Student: An aspartate sits among the leucines and alanines of a helical patch on our target, 5-carboxymethyl-2-hydroxymuconate Delta-isomerase from Vogesella. The binder facing it is an antibody Fv, numbered sequentially along each chain.

The target sequence is: MPHLYLEYSDNLAGFDAATALQQANLALEASGQFSEIDIKSRASMVSCYQVGTARDPQRAFIHARLAILEGRSEAVQQTLAQLVLDALLVHCPADPAQDVQVSCEIQQIARASYAKQHRHGQP

The starting binder is: VH: QVQLVQSGAEVKKPGASVKVSCKASGYTFTSHYINWMRQAPGQGLEWMGWIITSNDFKKYADKFQGRVTFTLDTSISTAYMELSRLRSDDTAVYYCARVSRGSRALDYWGQGTLVTVSS VL: DVVMTQSPLSLPVTLGQPASISCRSSQSLGKKKLYLILHWYLQKPGQSPQLLIYKESNRASGVPDRFSGSGSGTDFTLKISRVEAEDVGVYYCMQALGFLLTFGQGTKLEIK

How should I read the effect of each mutation?

Tutor: Every structure and binding effect here is computed, and none is measured. Each step changes the running best, initially the starting binder, and is compared with it.

Student: Heavy-chain Y33 hydrogen-bonds to that aspartate, target D86, and rests against it. Does Y33A weaken or strengthen the grip?

Tutor: It greatly weakens the predicted grip. The variant cannot be placed reliably on the target, but alanine has neither ring nor hydroxyl, so it presumably gives up both interactions.

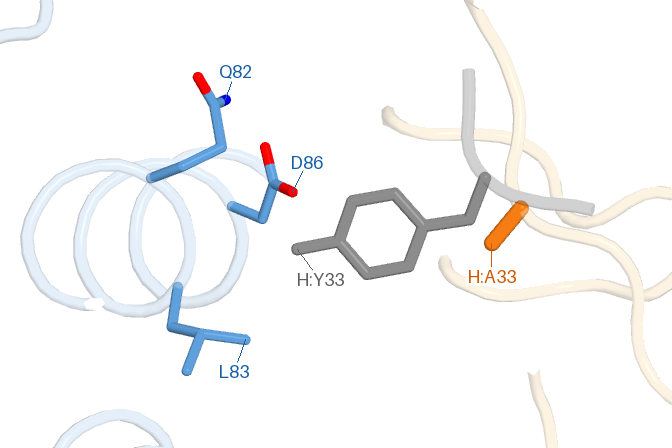
Heavy-chain Y33A, with the old side chain in gray, the new one in orange and target Q82, L83 and D86 in blue. Here and below, any dashes link polar atoms that lie close in one sampled model; a bond that most other predictions lack is treated as absent in the text.

Student: Heavy-chain N55 hydrogen-bonds to target T79. Is N55D likely to harm binding?

Tutor: Yes, the predicted harm is large, and no trustworthy pose emerges. Aspartate keeps the shape of asparagine but loses its hydrogen-bond donor and adds a negative charge, either of which could be costly here.

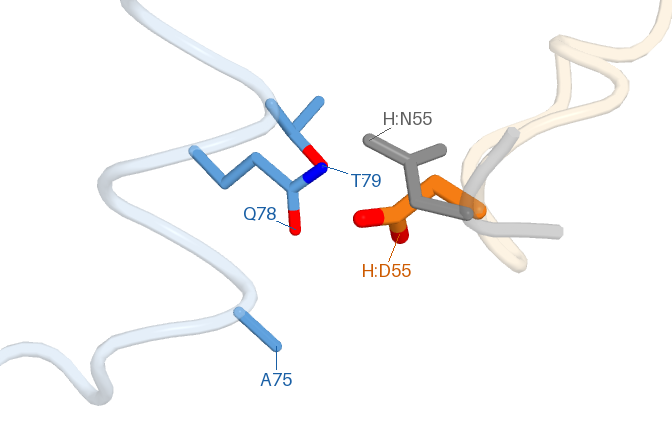
Heavy-chain N55D, overlaid on the earlier design's pose, with target A75, Q78 and T79.

Student: I need a binder at least as good as the running best. Does heavy-chain Y33N, replacing the ring on target D86 with an amide, clear that bar?

Tutor: No, it is predicted to fall short. Its contacts are uncertain, but asparagine may be too short to reach D86 as tyrosine does.

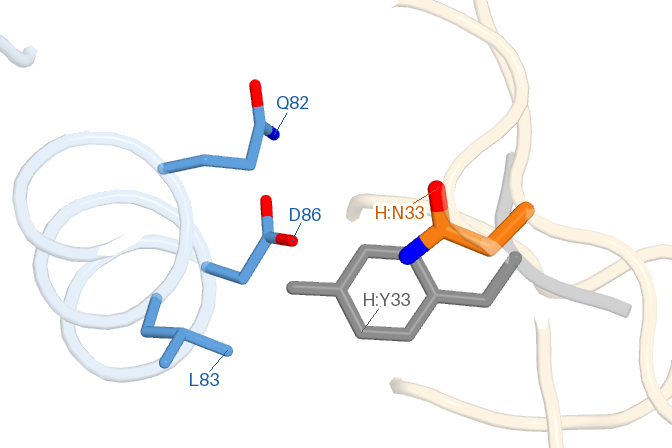
Heavy-chain Y33N beside target Q82, L83 and D86.

Student: Light-chain F99 lies against target A27, L83, D86 and A87. True or false: F99I makes a weaker binder.

Tutor: False; predicted binding barely shifts, and the running best keeps F99. Isoleucine touches target A27 and A30. Some heavy-chain packing is lost, while light-chain Y35 gains contacts with target T19 and Q23, which may compensate.

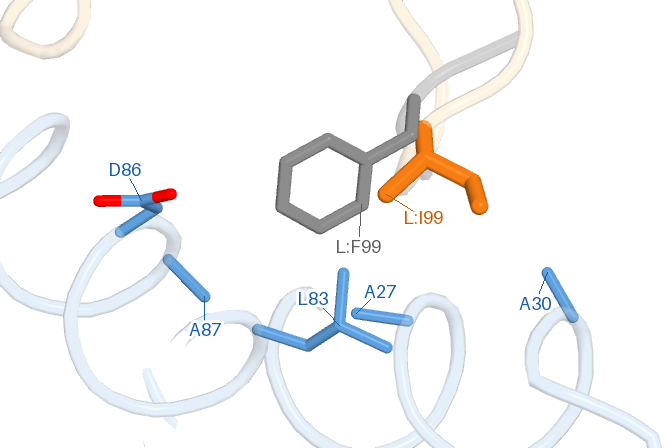
Light-chain F99I among target A27, A30, L83, D86 and A87.

Student: Heavy-chain G102, in CDR-H3, only grazes target L89 and V90. Will G102L let the binder engage more strongly?

Tutor: Yes, more strongly in the prediction, so G102L joins the running best. Leucine settles against target L89, and light-chain Y35 picks up target T19. The gain could come from burying hydrophobic surface or from steadying the loop by replacing a flexible glycine.

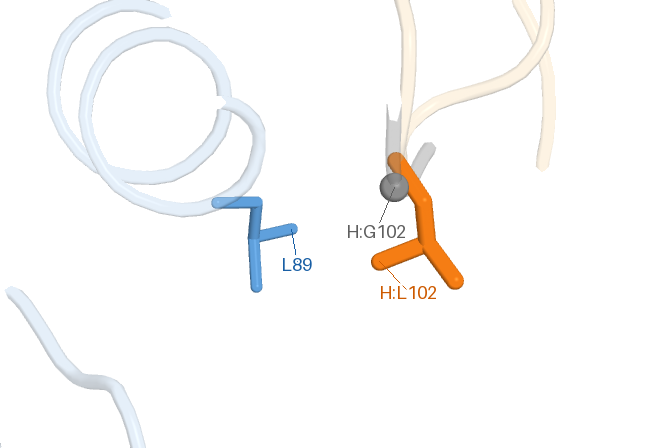
Heavy-chain G102L next to target L89.

Student: Back to the ring lying on target A27, L83, D86 and A87. Would light-chain F99L disrupt binding?

Tutor: Yes, modelled binding suffers. Leucine reaches target A27, A30 and L83 but leaves D86 and A87, and heavy-chain Y33 and I52 both lose L83. Since isoleucine is tolerated in the earlier step, the problem is probably side-chain shape more than loss of the ring itself.

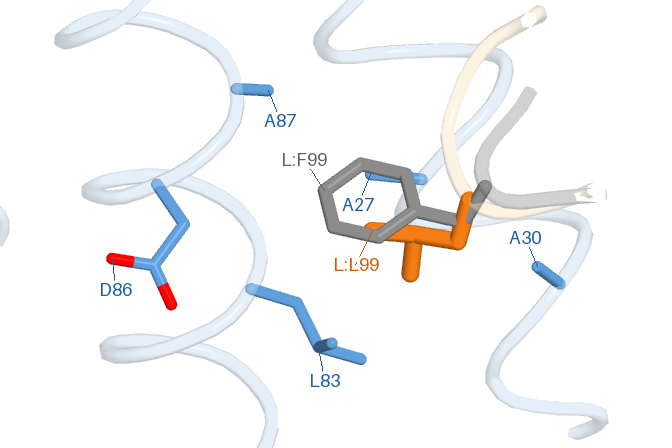
Light-chain F99L with target A27, A30, L83, D86 and A87.

Student: Heavy-chain I52 leans on target L83. Does I52Q loosen or tighten the grip?

Tutor: It loosens the computed grip a great deal. Glutamine lies against target Q82 instead. A polar amide is probably a poor substitute for a branched hydrocarbon beside the target's leucine.

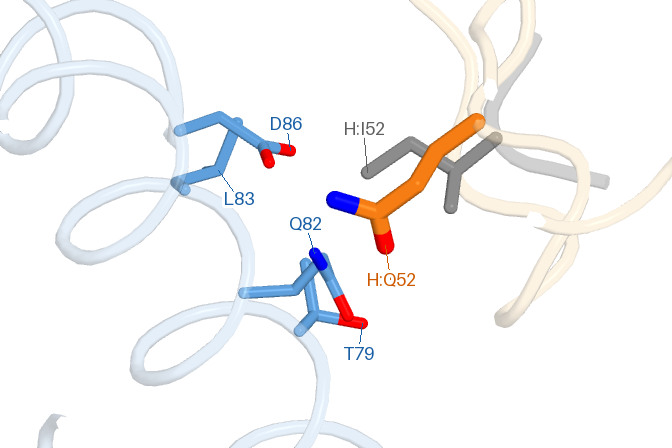
Heavy-chain I52Q near target T79, Q82, L83 and D86.

Student: Heavy-chain F57 sits against target S31 and T79. Is F57Y likely to be harmful?

Tutor: Yes, it is predicted to hurt. Tyrosine keeps T79 and hydrogen-bonds to the S31 backbone, but heavy-chain Y33, I52 and R101 lose their packing against target D86, L83 and L89, respectively. Accommodating the hydroxyl may shift the binder enough to cost more than the new bond repays.

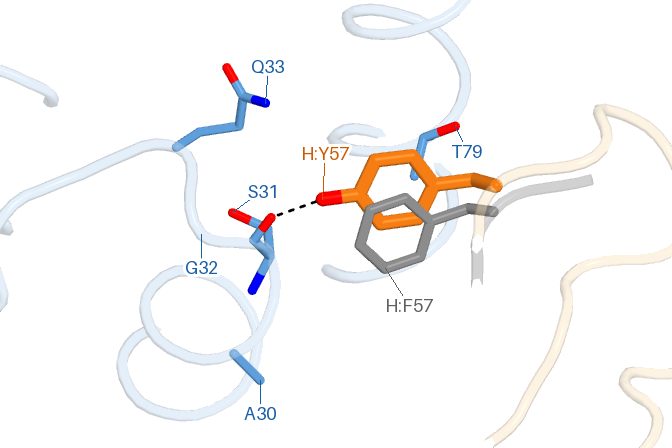
Heavy-chain F57Y with target A30, S31, G32, Q33 and T79.

Student: In the running best, heavy-chain Y33 contacts target L83 and D86 and hydrogen-bonds to the latter. Is Y33H at least as good?

Tutor: No, its predicted binding falls short. Histidine keeps the hydrogen bond but loses the packing. Taken with alanine and asparagine, this suggests that the position needs tyrosine's larger ring as well as a polar group.

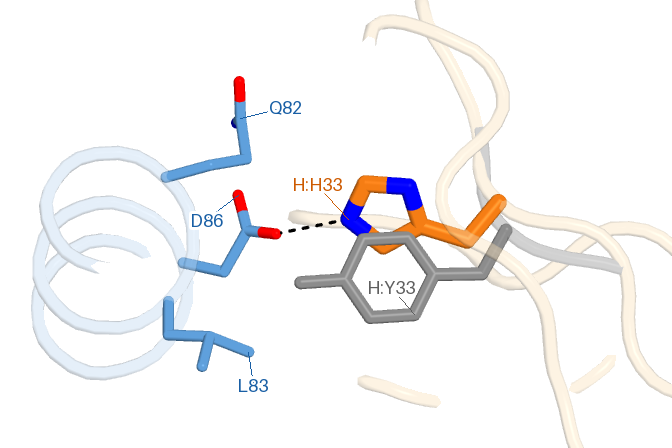
Heavy-chain Y33H facing target Q82, L83 and D86.

Student: Heavy-chain S54 just brushes target Q82. True or false: S54Y weakens binding.

Tutor: True, it is predicted to be weaker. Tyrosine lies along Q82 and hydrogen-bonds to it, but heavy-chain L102 loses target L89 and light-chain Y35 loses target T19. The extra bulk may tilt the binder away from those contacts.

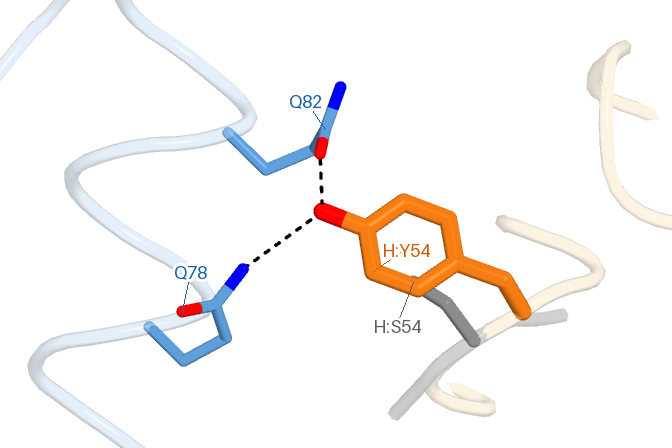
Heavy-chain S54Y beside target Q78 and Q82.

Student: Heavy-chain L102 rests on target L89. Will L102V engage the target more strongly?

Tutor: No, about as strongly by prediction, so L102 stays. Valine only skims target L89 and V90, while heavy-chain R101 loses L89 and heavy-chain R104 loses its bond to target Q23. Close packing against L89 therefore seems dispensable, and leucine's advantage over glycine may owe more to restraining the loop.

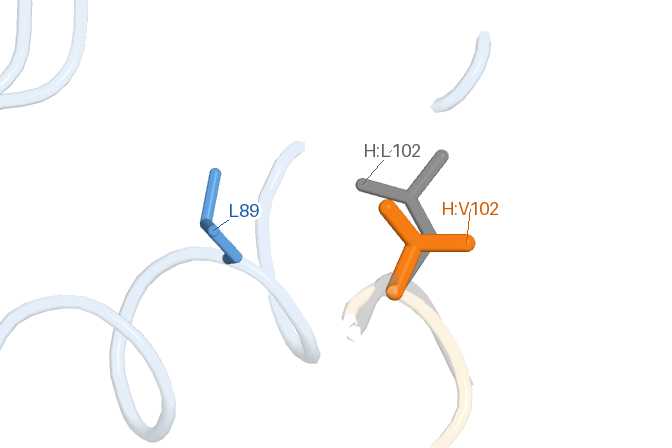
Heavy-chain L102V with target L89.

Student: Heavy-chain R104 hydrogen-bonds to target Q23 and lies against V90. Would R104Y disrupt binding?

Tutor: No, modelled binding looks undisturbed, and the running best is unchanged. Tyrosine hardly reaches V90, and heavy-chain packing against target L83 and L89 thins. Light-chain G98 and F99 take up target Q23, however, and light-chain I37 gains target H91, which may balance the losses.

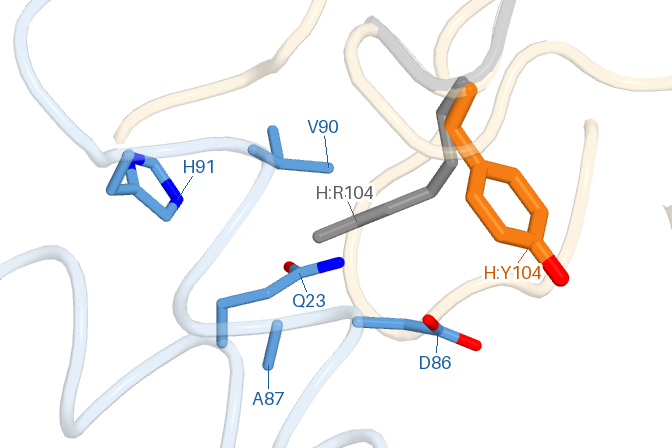
Heavy-chain R104Y among target Q23, D86, A87, V90 and H91.

Student: Heavy-chain F57H changes the ring against target S31 and T79. Does it weaken or strengthen the grip?

Tutor: It weakens the predicted grip severely. Histidine keeps T79 but loses S31, which hardly explains so large a drop. As tyrosine also fares worse, this spot seems to prefer a wholly nonpolar ring.

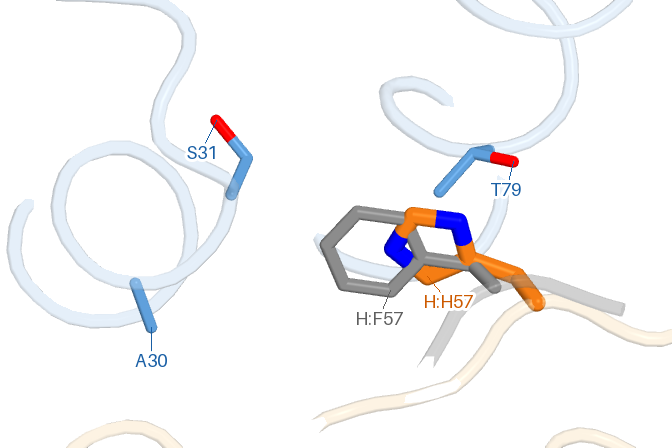
Heavy-chain F57H near target A30, S31 and T79.

Student: Is heavy-chain S54T, at the serine that brushes target Q82, likely to be harmful?

Tutor: No, it is expected to be neutral, and S54 stays. Threonine is just as lightly engaged with Q82, though heavy-chain Y33 and R101 lose some packing. A small side chain apparently fits here more easily than tyrosine.

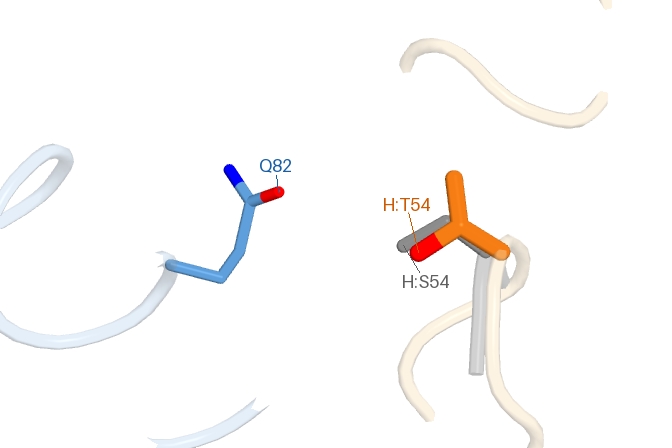
Heavy-chain S54T next to target Q82.

Student: With heavy-chain L102 in place, heavy-chain N55 both touches and hydrogen-bonds to target T79. Does N55D at least match the running best in this setting?

Tutor: No, it is predicted to fall far short, again without a dependable pose. The same result in both settings suggests that a carboxylate is unwelcome here.

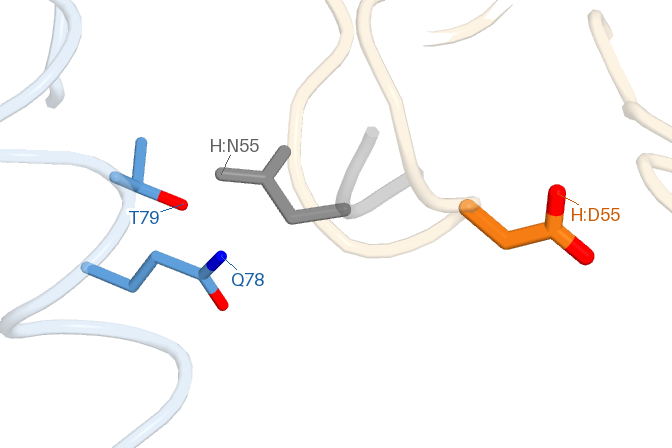
Heavy-chain N55D, superimposed on the earlier design's pose, with target Q78 and T79.

Student: Take the same asparagine on target T79. True or false: heavy-chain N55T makes a weaker binder.

Tutor: False, it is predicted to bind more strongly, and N55T is carried forward with G102L. Threonine keeps a hydrogen bond to T79 and rests against target Q78. Unlike aspartate, it is neutral and can donate a hydrogen bond, and its methyl group probably helps the fit.

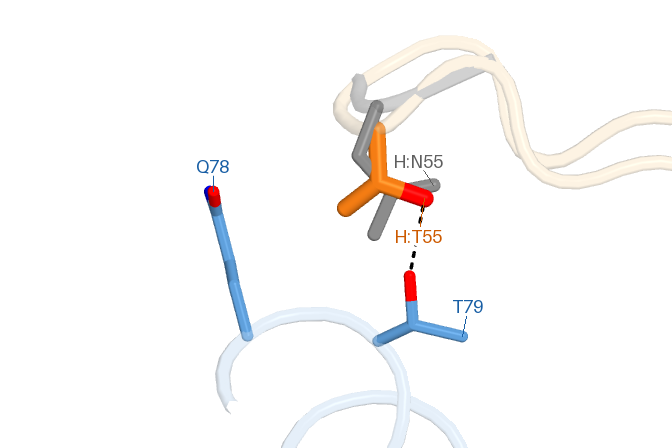
Heavy-chain N55T beside target Q78 and T79.

Student: Heavy-chain R104 still bonds to target Q23 and touches V90. Will R104W let the binder engage more strongly?

Tutor: Yes, computed binding strengthens, so R104W is kept. Tryptophan itself only grazes target D86 and V90. Elsewhere, heavy-chain Y33 gains target Q82, heavy-chain W50 meets target L83, and heavy-chain K59 hydrogen-bonds to the backbone of target A30. Heavy-chain I52 loses L83, and light-chain Y35 loses target T19 and Q22. The new ring's own contacts do not explain the gain; it may reseat the binder in a way that tyrosine does not.

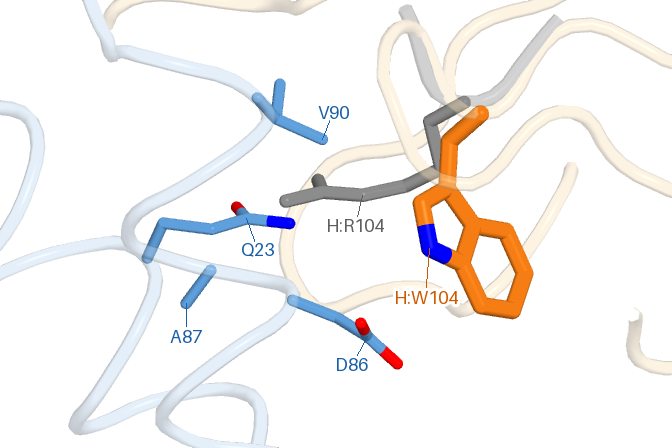
Heavy-chain R104W with target Q23, D86, A87 and V90.

Student: Which variant ranks best overall?

Tutor: Heavy-chain N55T/G102L/R104W, which is predicted to bind far better than the start and has a confidently modelled interface.

Its sequence is: VH: QVQLVQSGAEVKKPGASVKVSCKASGYTFTSHYINWMRQAPGQGLEWMGWIITSTDFKKYADKFQGRVTFTLDTSISTAYMELSRLRSDDTAVYYCARVSRLSWALDYWGQGTLVTVSS VL: DVVMTQSPLSLPVTLGQPASISCRSSQSLGKKKLYLILHWYLQKPGQSPQLLIYKESNRASGVPDRFSGSGSGTDFTLKISRVEAEDVGVYYCMQALGFLLTFGQGTKLEIK

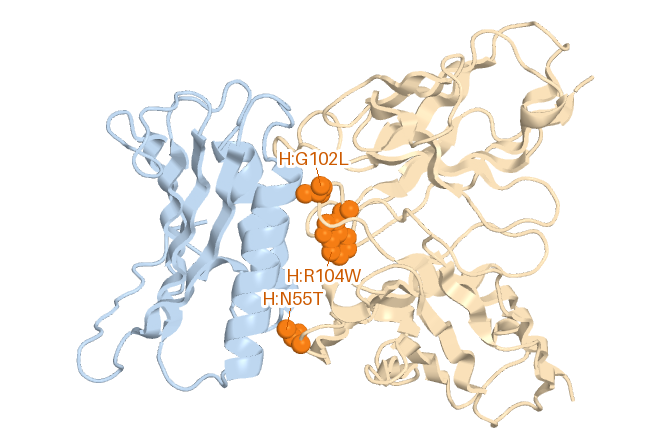
The whole final complex, with the target in pale blue, the binder in pale orange and the heavy-chain N55T/G102L/R104W side chains as orange spheres.

Student: What does this target want from a binder?

Tutor: The predictions favor polar partners for target D86, surrounded by hydrophobic packing. Heavy-chain R101 supplies a salt bridge to it, and heavy-chain Y33 supplies a hydrogen bond while its ring covers target Q82 and L83.

Elsewhere on the heavy chain, they favor isoleucine over glutamine at 52, a small residue at 54, threonine at 55 for target Q78 and T79, and phenylalanine at 57. Leucine or valine suits 102, near target L89, and tryptophan does best at 104, apparently indirectly.

On the light chain, phenylalanine serves at 99 against target A27, with isoleucine tolerated in the starting binder. Light-chain I37, K55 and L97 contact the target around V90, H91 and L26, though no step tests them.

The predictions argue against shrinking heavy-chain Y33, against tyrosine at heavy-chain 54, negative charge at 55 or a more polar ring at 57, and against leucine at light-chain 99. They also caution against judging a mutation by a new hydrogen bond alone, since packing elsewhere can be lost in exchange.